# Side chains at the interface of an ArsD minibinder

The target is the arsenical resistance operon trans-acting repressor ArsD, from Lactobacillales.

Target sequence: MKLELFEPAMCCETGICGPSFDRELIVIANIMQQLKDHPDIEVGRYNLAQNTQAFVENQTAIQLIHKEGKKVLPITIVDGQVVKTGAYPSPEEFTSYTKVDFSQIDHEHLMSE

Starting minibinder sequence: NLAEEFLNLSRGEKEEVMEDLLIYFARVVYEVRNGDEEMKREFRRVLSDKDFRELMREVLKEAPENFKRTYREAKRLALAN

Co-folded model of the target and the binder:
């Protein structure tokens, strides 16, 4: 299966992300890293400013942004279908998309740091 | 004019404008690669517009390399025969 995450150029566009938002991005990065260890799962994480080519090459992402504006970012696409817009997926949503259990990751991750 | 307006923006506002332009250029690249002749003609008109050219002269002084690369590709595709 393939999961693609298209995110805005600046996660904190006008300023400071709060500690809660920084923790969310840490959890997302950890989940995405764990998914790379699954040979049956292909993952991609694409930042608009860093990975513009991925946006250009993805009809679903580029057309959705054109139609609805950049507020649609982040966009999560699973096997070519948009499953979430406007926010990053939760660990439970990642579990649902990939069938890899992340339901406990947020709490255990924080305790291990 | 657009160039003067851009120069008077805050850093965050300039980054917003550059993000909007990057989305537009990425759309141009996508559509022209897929044979959209109307988009090709429309972008050619945009490229010849004086206000746009003056804006881009200022924007490109501050833009990161990936932005410049995407803009250059959009121009190349629109101006190709």
């Amino acid at each position: 299966m393939k999961l693609e995450l298209f995110e805005p150029a600046m996660c904190c566009e006008t300023g400071i992300c709060g500690p809660s938002f920084d923790r969310e991005l840490i959890v997302i990065a950890n989940i995405m890293q764990q998914l790379k260890d699954h040979p049956d799962i292909e993952v991609g994480r694409y930042n608009l400013a860093q990975n513009t080519q991925a946006f250009v090459e993805n009809q679903t992402a580029i057309q959705l942004i054109h139609k609805e504006g950049k507020k649609v970012l982040p966009i999560t696409i699973v096997d070519g279908q948009v499953v979430k817009t406007g926010a990053y997926p939760s660990p439970e949503e990642f579990t649902s998309y990939t069938k890899v259990d992340f339901s406990q990751i947020d709490h255990e991750h924080l305790m291990s740091e | 004019n657009l160039a003067e307006e851009f120069l008077n923006l805050s850093r965050g506002e300039k980054e917003e404008v550059m993000e909007d332009l990057l989305i537009y250029f990425a759309r141009v690249v996508y559509e022209v690669r897929n044979g959209d002749e109307e988009m090709k003609r429309e972008f050619r008109r945009v490229l010849s517009d004086k206000d746009f050219r003056e804006l881009m002269r200022e924007v490109l002084k501050e833009a990161p390399e990936n932005f410049k690369r995407t803009y250059r590709e959009a121009k190349r595709l629109a101006l190709a025969n």

All structures and binding effects here are computed rather than measured, and they may be mistaken.

## Facing the target helix from Q59 to H66

The first candidate, Y30->L, is predicted to weaken binding greatly relative to the starting design. Y30, on binder helix 2, hydrogen bonds to target Q59 and lies against Q59, I62 and Q63. With leucine there, no reliable bound arrangement emerges. Leucine is still hydrophobic, but it is shorter and has no hydroxyl, so it probably cannot serve this partly polar surface as tyrosine does. The starting sequence remains the working design.

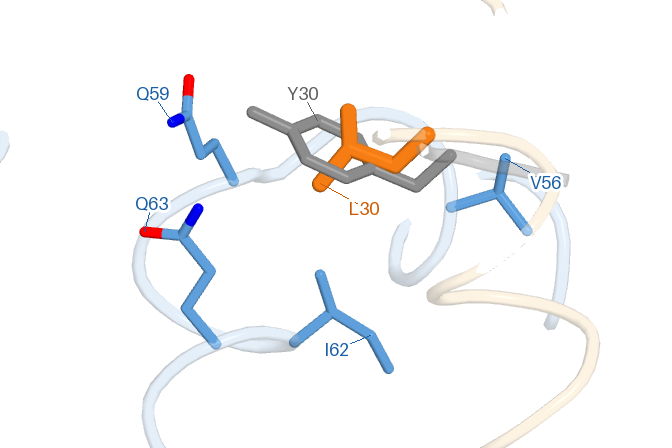
Binder edit Y30->L, with the old side chain in gray, the new one in orange and target V56, Q59, I62 and Q63 in blue. These views use one predicted model apiece and draw its polar contacts as dashes; some don't hold up in repeat predictions, and the text doesn't count them.

R27->K, about one turn earlier on the same helix, underperforms in silico. The binder's arginine rests against target H66 and hydrogen bonds to it, whereas the lysine version cannot be placed on the target with confidence. Both residues are positive, which suggests that charge alone does not satisfy this position. Arginine stays.

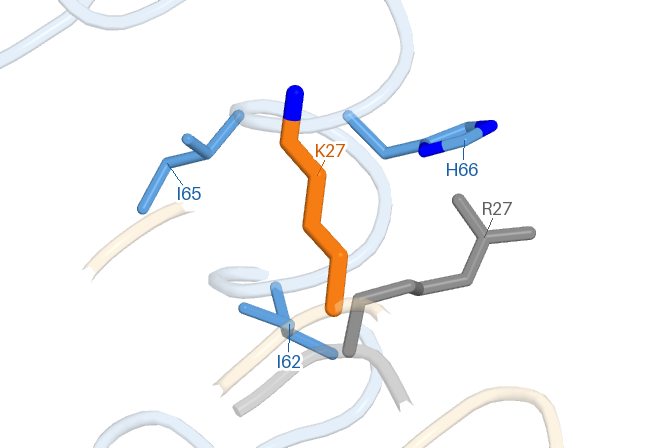
Binder edit R27->K beside target I62, I65 and H66.

The candidate carrying E31->Y outperforms the working design in silico. Binder E31 only grazes target Q63, while the tyrosine settles against H66. Elsewhere, binder Y30 gains a hydrogen bond to target Q63, and binder I23 loses its packing with target I65. An aromatic ring offers histidine a broad, flat partner, which plausibly accounts for the gain. Y31 joins the working design.

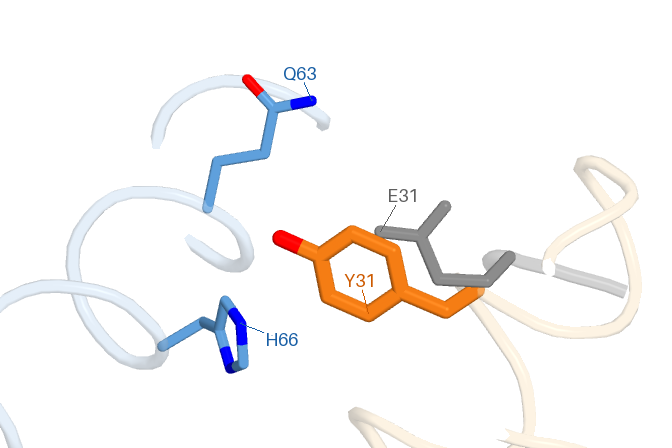
Binder edit E31->Y with target Q63 and H66.

## Around target L48, T52 and V56

L22->V is predicted to weaken binding sharply. L22, on binder helix 2, contacts both L48 in a target loop and T52 in the adjoining helix. The valine candidate has no dependable binding position. Valine is shorter and branches close to the backbone, so it may fall short of this patch, and it is also less favorable in a helix.

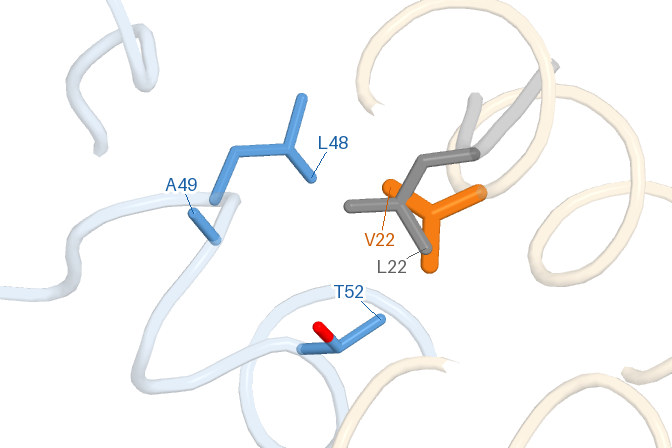
Binder edit L22->V near target L48, A49 and T52.

On binder helix 5, N66->R underperforms by a wide margin in silico. The asparagine hydrogen bonds to the backbone of target A49 and to T52, and with arginine the modelled complex becomes uncertain. Arginine can donate hydrogen bonds too, but its polar group lies much farther out. A short amide probably suits the spacing here, and N66 is retained.

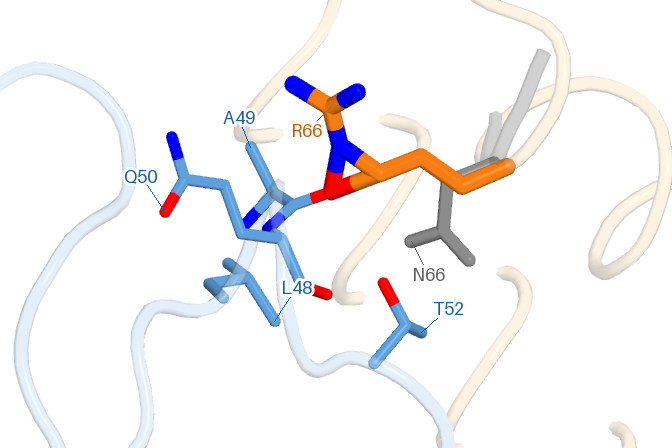
Binder edit N66->R with target L48, A49, Q50 and T52.

Back on helix 2, A26->M is predicted to weaken binding. The binder's alanine makes only light contact with target T52, V56 and I62. Methionine presses against all of these and reaches L48 and F55 as well. However, binder R27 loses its packing with target I62, and binder E19 comes near the similarly charged target E13. The added bulk may disturb neighboring interactions by more than its own contacts repay.

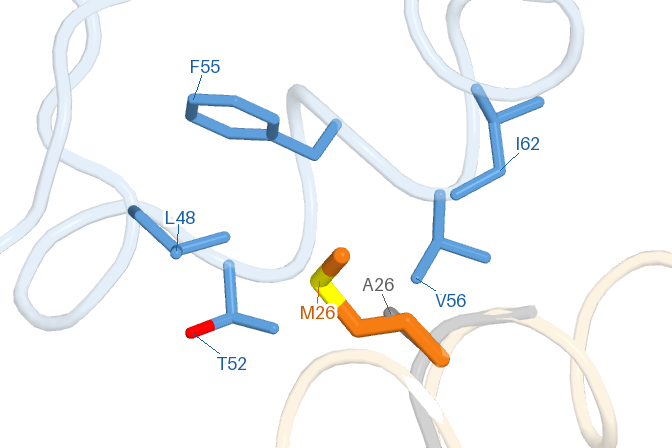
Binder edit A26->M among target L48, T52, F55, V56 and I62.

E19->V underperforms heavily in silico. Binder E19 does several jobs: it hydrogen bonds to the backbone of target A9, lies against A9 and L48, and forms a salt bridge with K70. The valine candidate yields no trustworthy complex. A short hydrocarbon side chain can supply neither the hydrogen bond nor the charge pairing, which likely explains the loss.

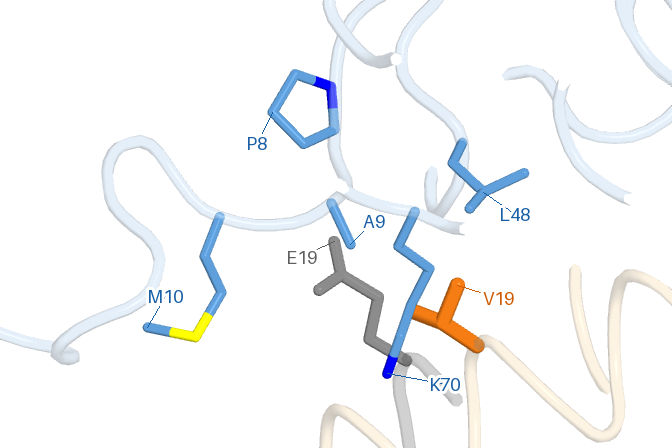
Binder edit E19->V with target P8, A9, M10, L48 and K70.

With L22->W, binding is predicted to weaken greatly. The binder leucine's fit against target L48 and T52 gives way to an uncertain placement of the whole binder. Tryptophan's rigid double ring may be too large for the space. Taken with valine, it suggests that being hydrophobic is not enough at this position and that shape matters too.

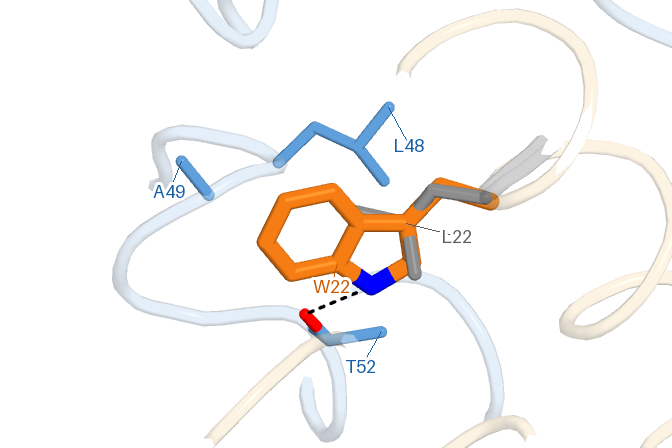
Binder edit L22->W beside target L48, A49 and T52.

The R33->Q candidate underperforms markedly in silico. Binder R33, toward the end of helix 2, merely brushes target Q53 and V56, and glutamine still brushes V56. So small a change in contacts does not explain so large an effect. The working design keeps R33.

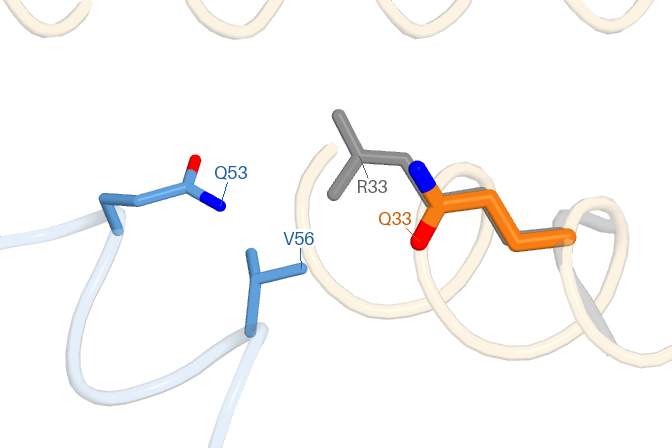
Binder edit R33->Q near target Q53 and V56.

L22->G is predicted to weaken binding severely. Glycine removes the binder side chain that meets target L48 and T52, and no convincing bound structure remains. It also makes the backbone more flexible, so the edit could both leave a gap at the interface and loosen the helix that carries most of the binder's contacts.

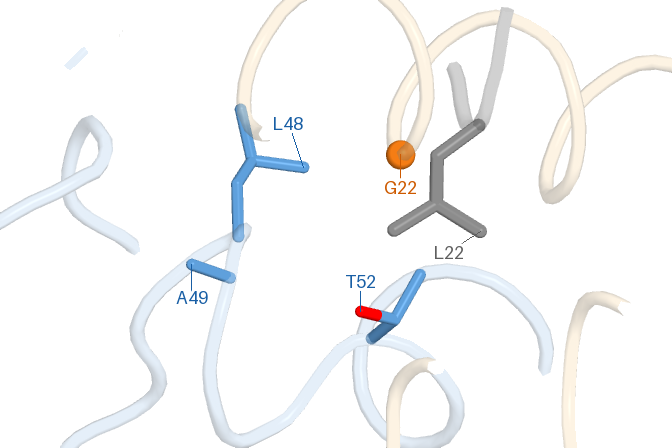
Binder edit L22->G with target L48, A49 and T52.

## Toward the ends of helix 2

G12->N leaves predicted binding essentially unchanged. Binder G12, near the beginning of helix 2, has no consistent contact with the target, and asparagine only skims target E13 and T14. The position seems to lie at the rim, where a small polar side chain can remain mostly in water. The edit is not carried forward.

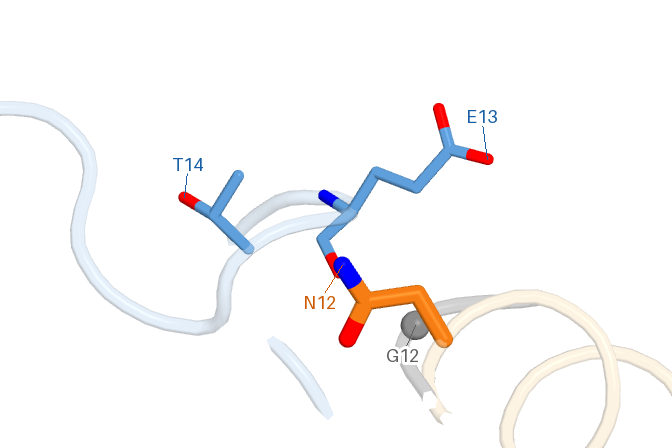
Binder edit G12->N near target E13 and T14.

Toward the other end of the helix, Y31->G underperforms the working design by a large margin in silico. The binder loses the ring that lies against target H66, and its position on the target becomes doubtful. Lost packing is a likely cause, although this candidate cannot separate that from glycine's tendency to destabilize helices.

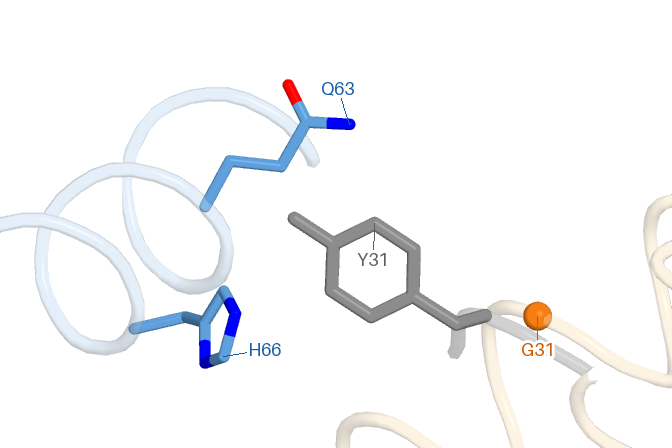
Binder edit Y31->G beside target Q63 and H66.

Y31->S is predicted to weaken binding greatly as well. Serine keeps a hydroxyl at this binder position but has neither the reach nor the flat surface that tyrosine presents to target H66, and no reliable complex emerges. Since serine shares glycine's outcome, the missing ring is a more plausible explanation than glycine's flexibility alone.

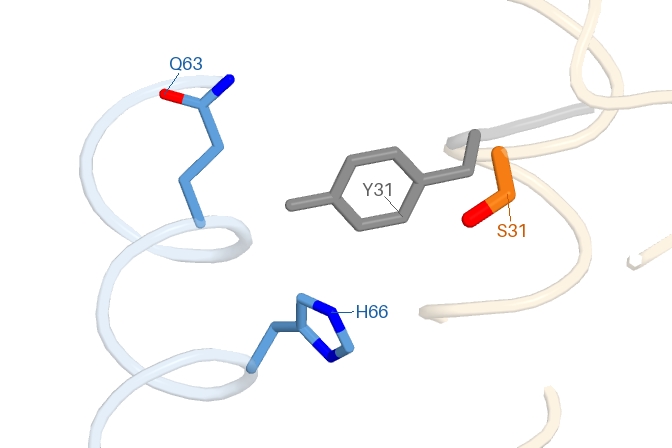
Binder edit Y31->S with target Q63 and H66.

## Beside target A9, M10 and K70

In silico, E19->R underperforms severely. The binder's glutamate pairs with target K70 and hydrogen bonds to the A9 backbone, while the arginine candidate has no well-defined binding position. Reversing the charge would put a positive group near K70, presumably turning an attraction into a repulsion.

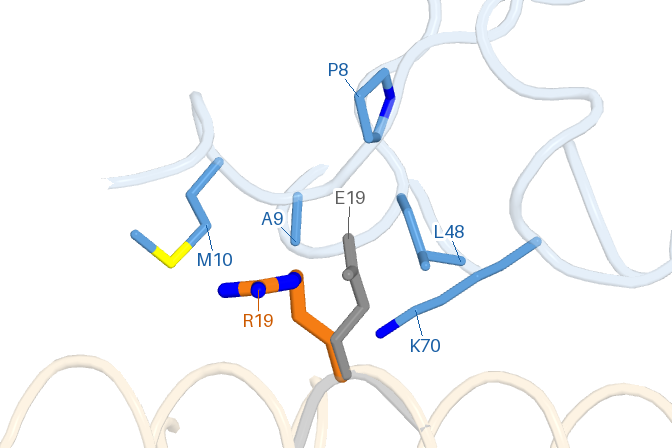
Binder edit E19->R, laid onto the working design's pose, with target P8, A9, M10, L48 and K70.

The E19->L candidate is predicted to weaken binding substantially. Leucine lies against target A9, L48, A49 and K70, but the glutamate's hydrogen bond and salt bridge are gone. The binder also shifts, and its L22, V29 and Y30 lose their packing with target L48, V56 and I62, respectively. Together with valine and arginine, this suggests that the polar contacts of E19 help hold the whole helix in register.

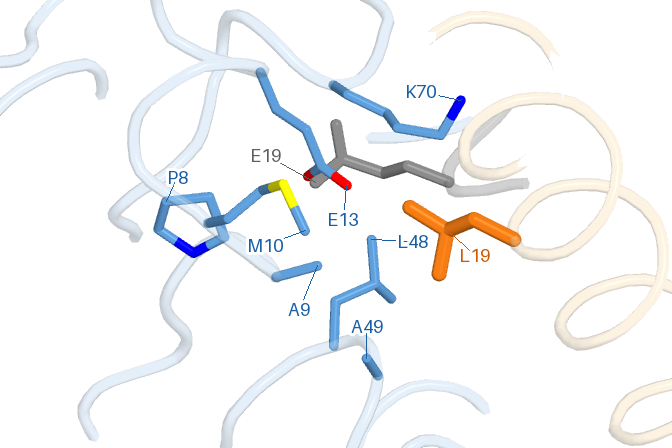
Binder edit E19->L among target P8, A9, M10, E13, L48, A49 and K70.

E15->A is predicted to strengthen binding. Binder E15 rests against target M10, whereas alanine has no persistent target contact in this candidate, so the contacts do not account for the gain. Alanine may stabilize the helix, or it may help to remove a negative charge from an acidic stretch near target E13. A15 joins Y31 in the working design.

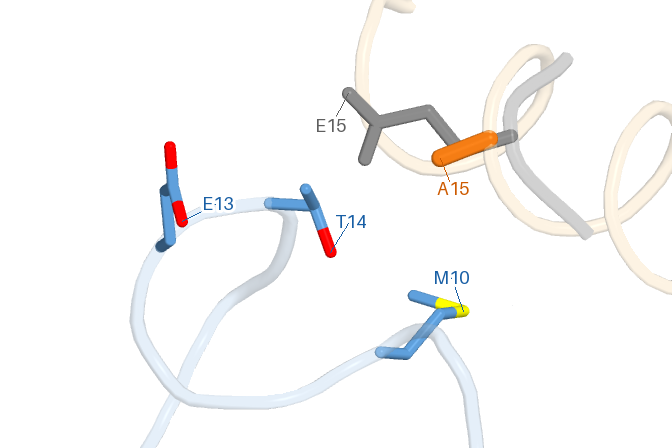
Binder edit E15->A near target M10, E13 and T14.

D20->Q underperforms the updated working design by a wide margin in silico. Binder D20 forms a salt bridge with target K70, which glutamine hardly reaches. Glutamine is polar but neutral, so the lost charge pairing is the likely cause. Acidic residues on this helix thus appear to differ in value: E15 can go, while E19 and D20, which pair with the target's lysine, stay.

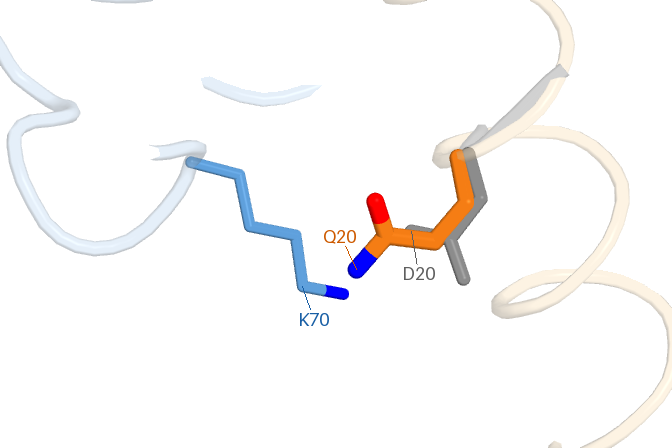
Binder edit D20->Q beside target K70.

## The middle of helix 2

The candidate with R27->I outperforms the working design by a large margin in silico. Binder R27 lies against target I62 and H66 and hydrogen bonds to H66. Isoleucine keeps the packing and gives up that bond, while binder Y31 gains its own hydrogen bond to H66. A compact hydrophobic side chain may suit this surface better than the long, charged arginine or lysine, and may leave H66 free to pair with the tyrosine. I27 is carried forward.

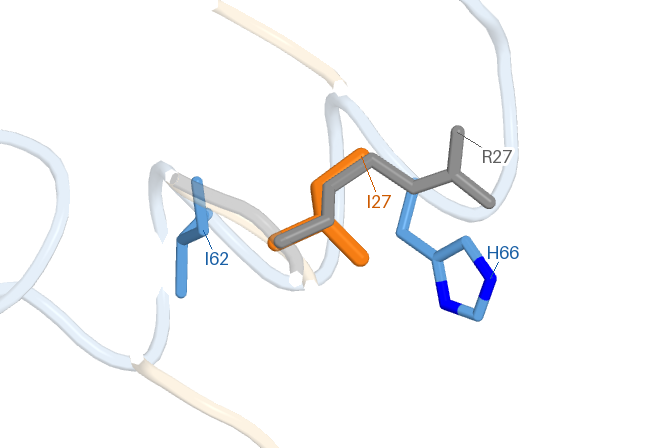
Binder edit R27->I with target I62 and H66.

L22->Y is predicted to weaken binding. Tyrosine preserves the binder leucine's contacts with target L48 and T52, adds packing against A49 and hydrogen bonds to the A49 backbone. These richer contacts do not explain the decline. Perhaps fitting the ring and stripping water from its hydroxyl cost more than the new interactions return. L22 stays.

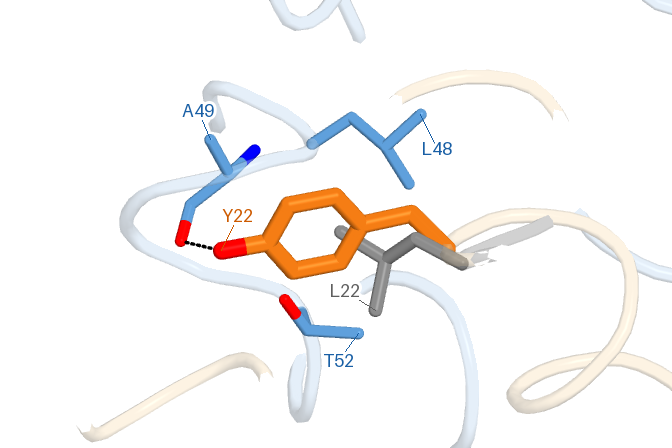
Binder edit L22->Y beside target L48, A49 and T52.

## The interface as a whole

The best design overall carries E15->A + R27->I + E31->Y, and it far outperforms the starting design in silico, with a confidently predicted interface. In this complex, binder A15 does rest against target M10.

Final sequence: NLAEEFLNLSRGEKAEVMEDLLIYFAIVVYYVRNGDEEMKREFRRVLSDKDFRELMREVLKEAPENFKRTYREAKRLALAN

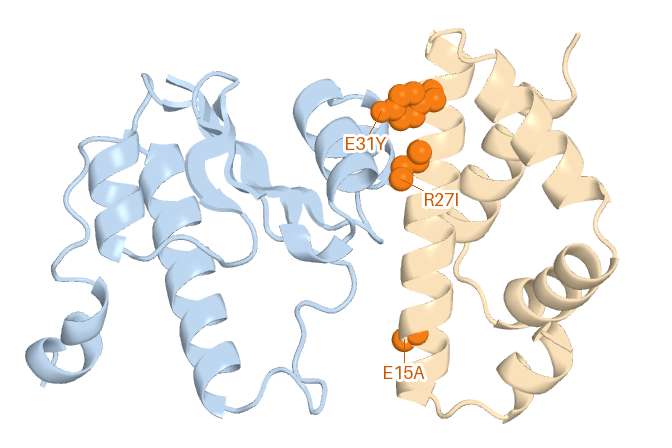
The whole final complex, with the target in pale blue, the binder in pale orange and the side chains that differ from the start as orange spheres.

The predictions favor a binder whose helix 2 runs from acidic through hydrophobic to aromatic along the target. In the acidic part, binder E16, E19 and D20 form salt bridges with target K70, and E19 also hydrogen bonds to the target's A9 backbone. Alanine is preferred to glutamate at binder position 15.

In the middle, leucine is the favored residue at binder position 22, against target L48 and T52. Alanine is preferred to methionine at 26, and isoleucine is favored at 27, against target I62 and H66. Farther along, binder Y30 and Y31 combine ring packing with hydrogen bonds to target Q63 and H66, respectively. From helix 5, the short amide of binder N66 bonds to target A49 and T52. Binder I23, V29 and T70 add packing, although they, like E16, are untested by any edit.

The predictions argue against removing the negative charge at binder position 19 or 20, shrinking or enlarging L22, trading either interface tyrosine for a smaller residue, or placing lysine at 27 or arginine at 66. They also favor keeping R33, despite its faint contact with the target. Extra contacts alone are a poor guide, as positions 22 and 26 show: this surface appears to reward side chains that fit their own site and preserve the interactions around them.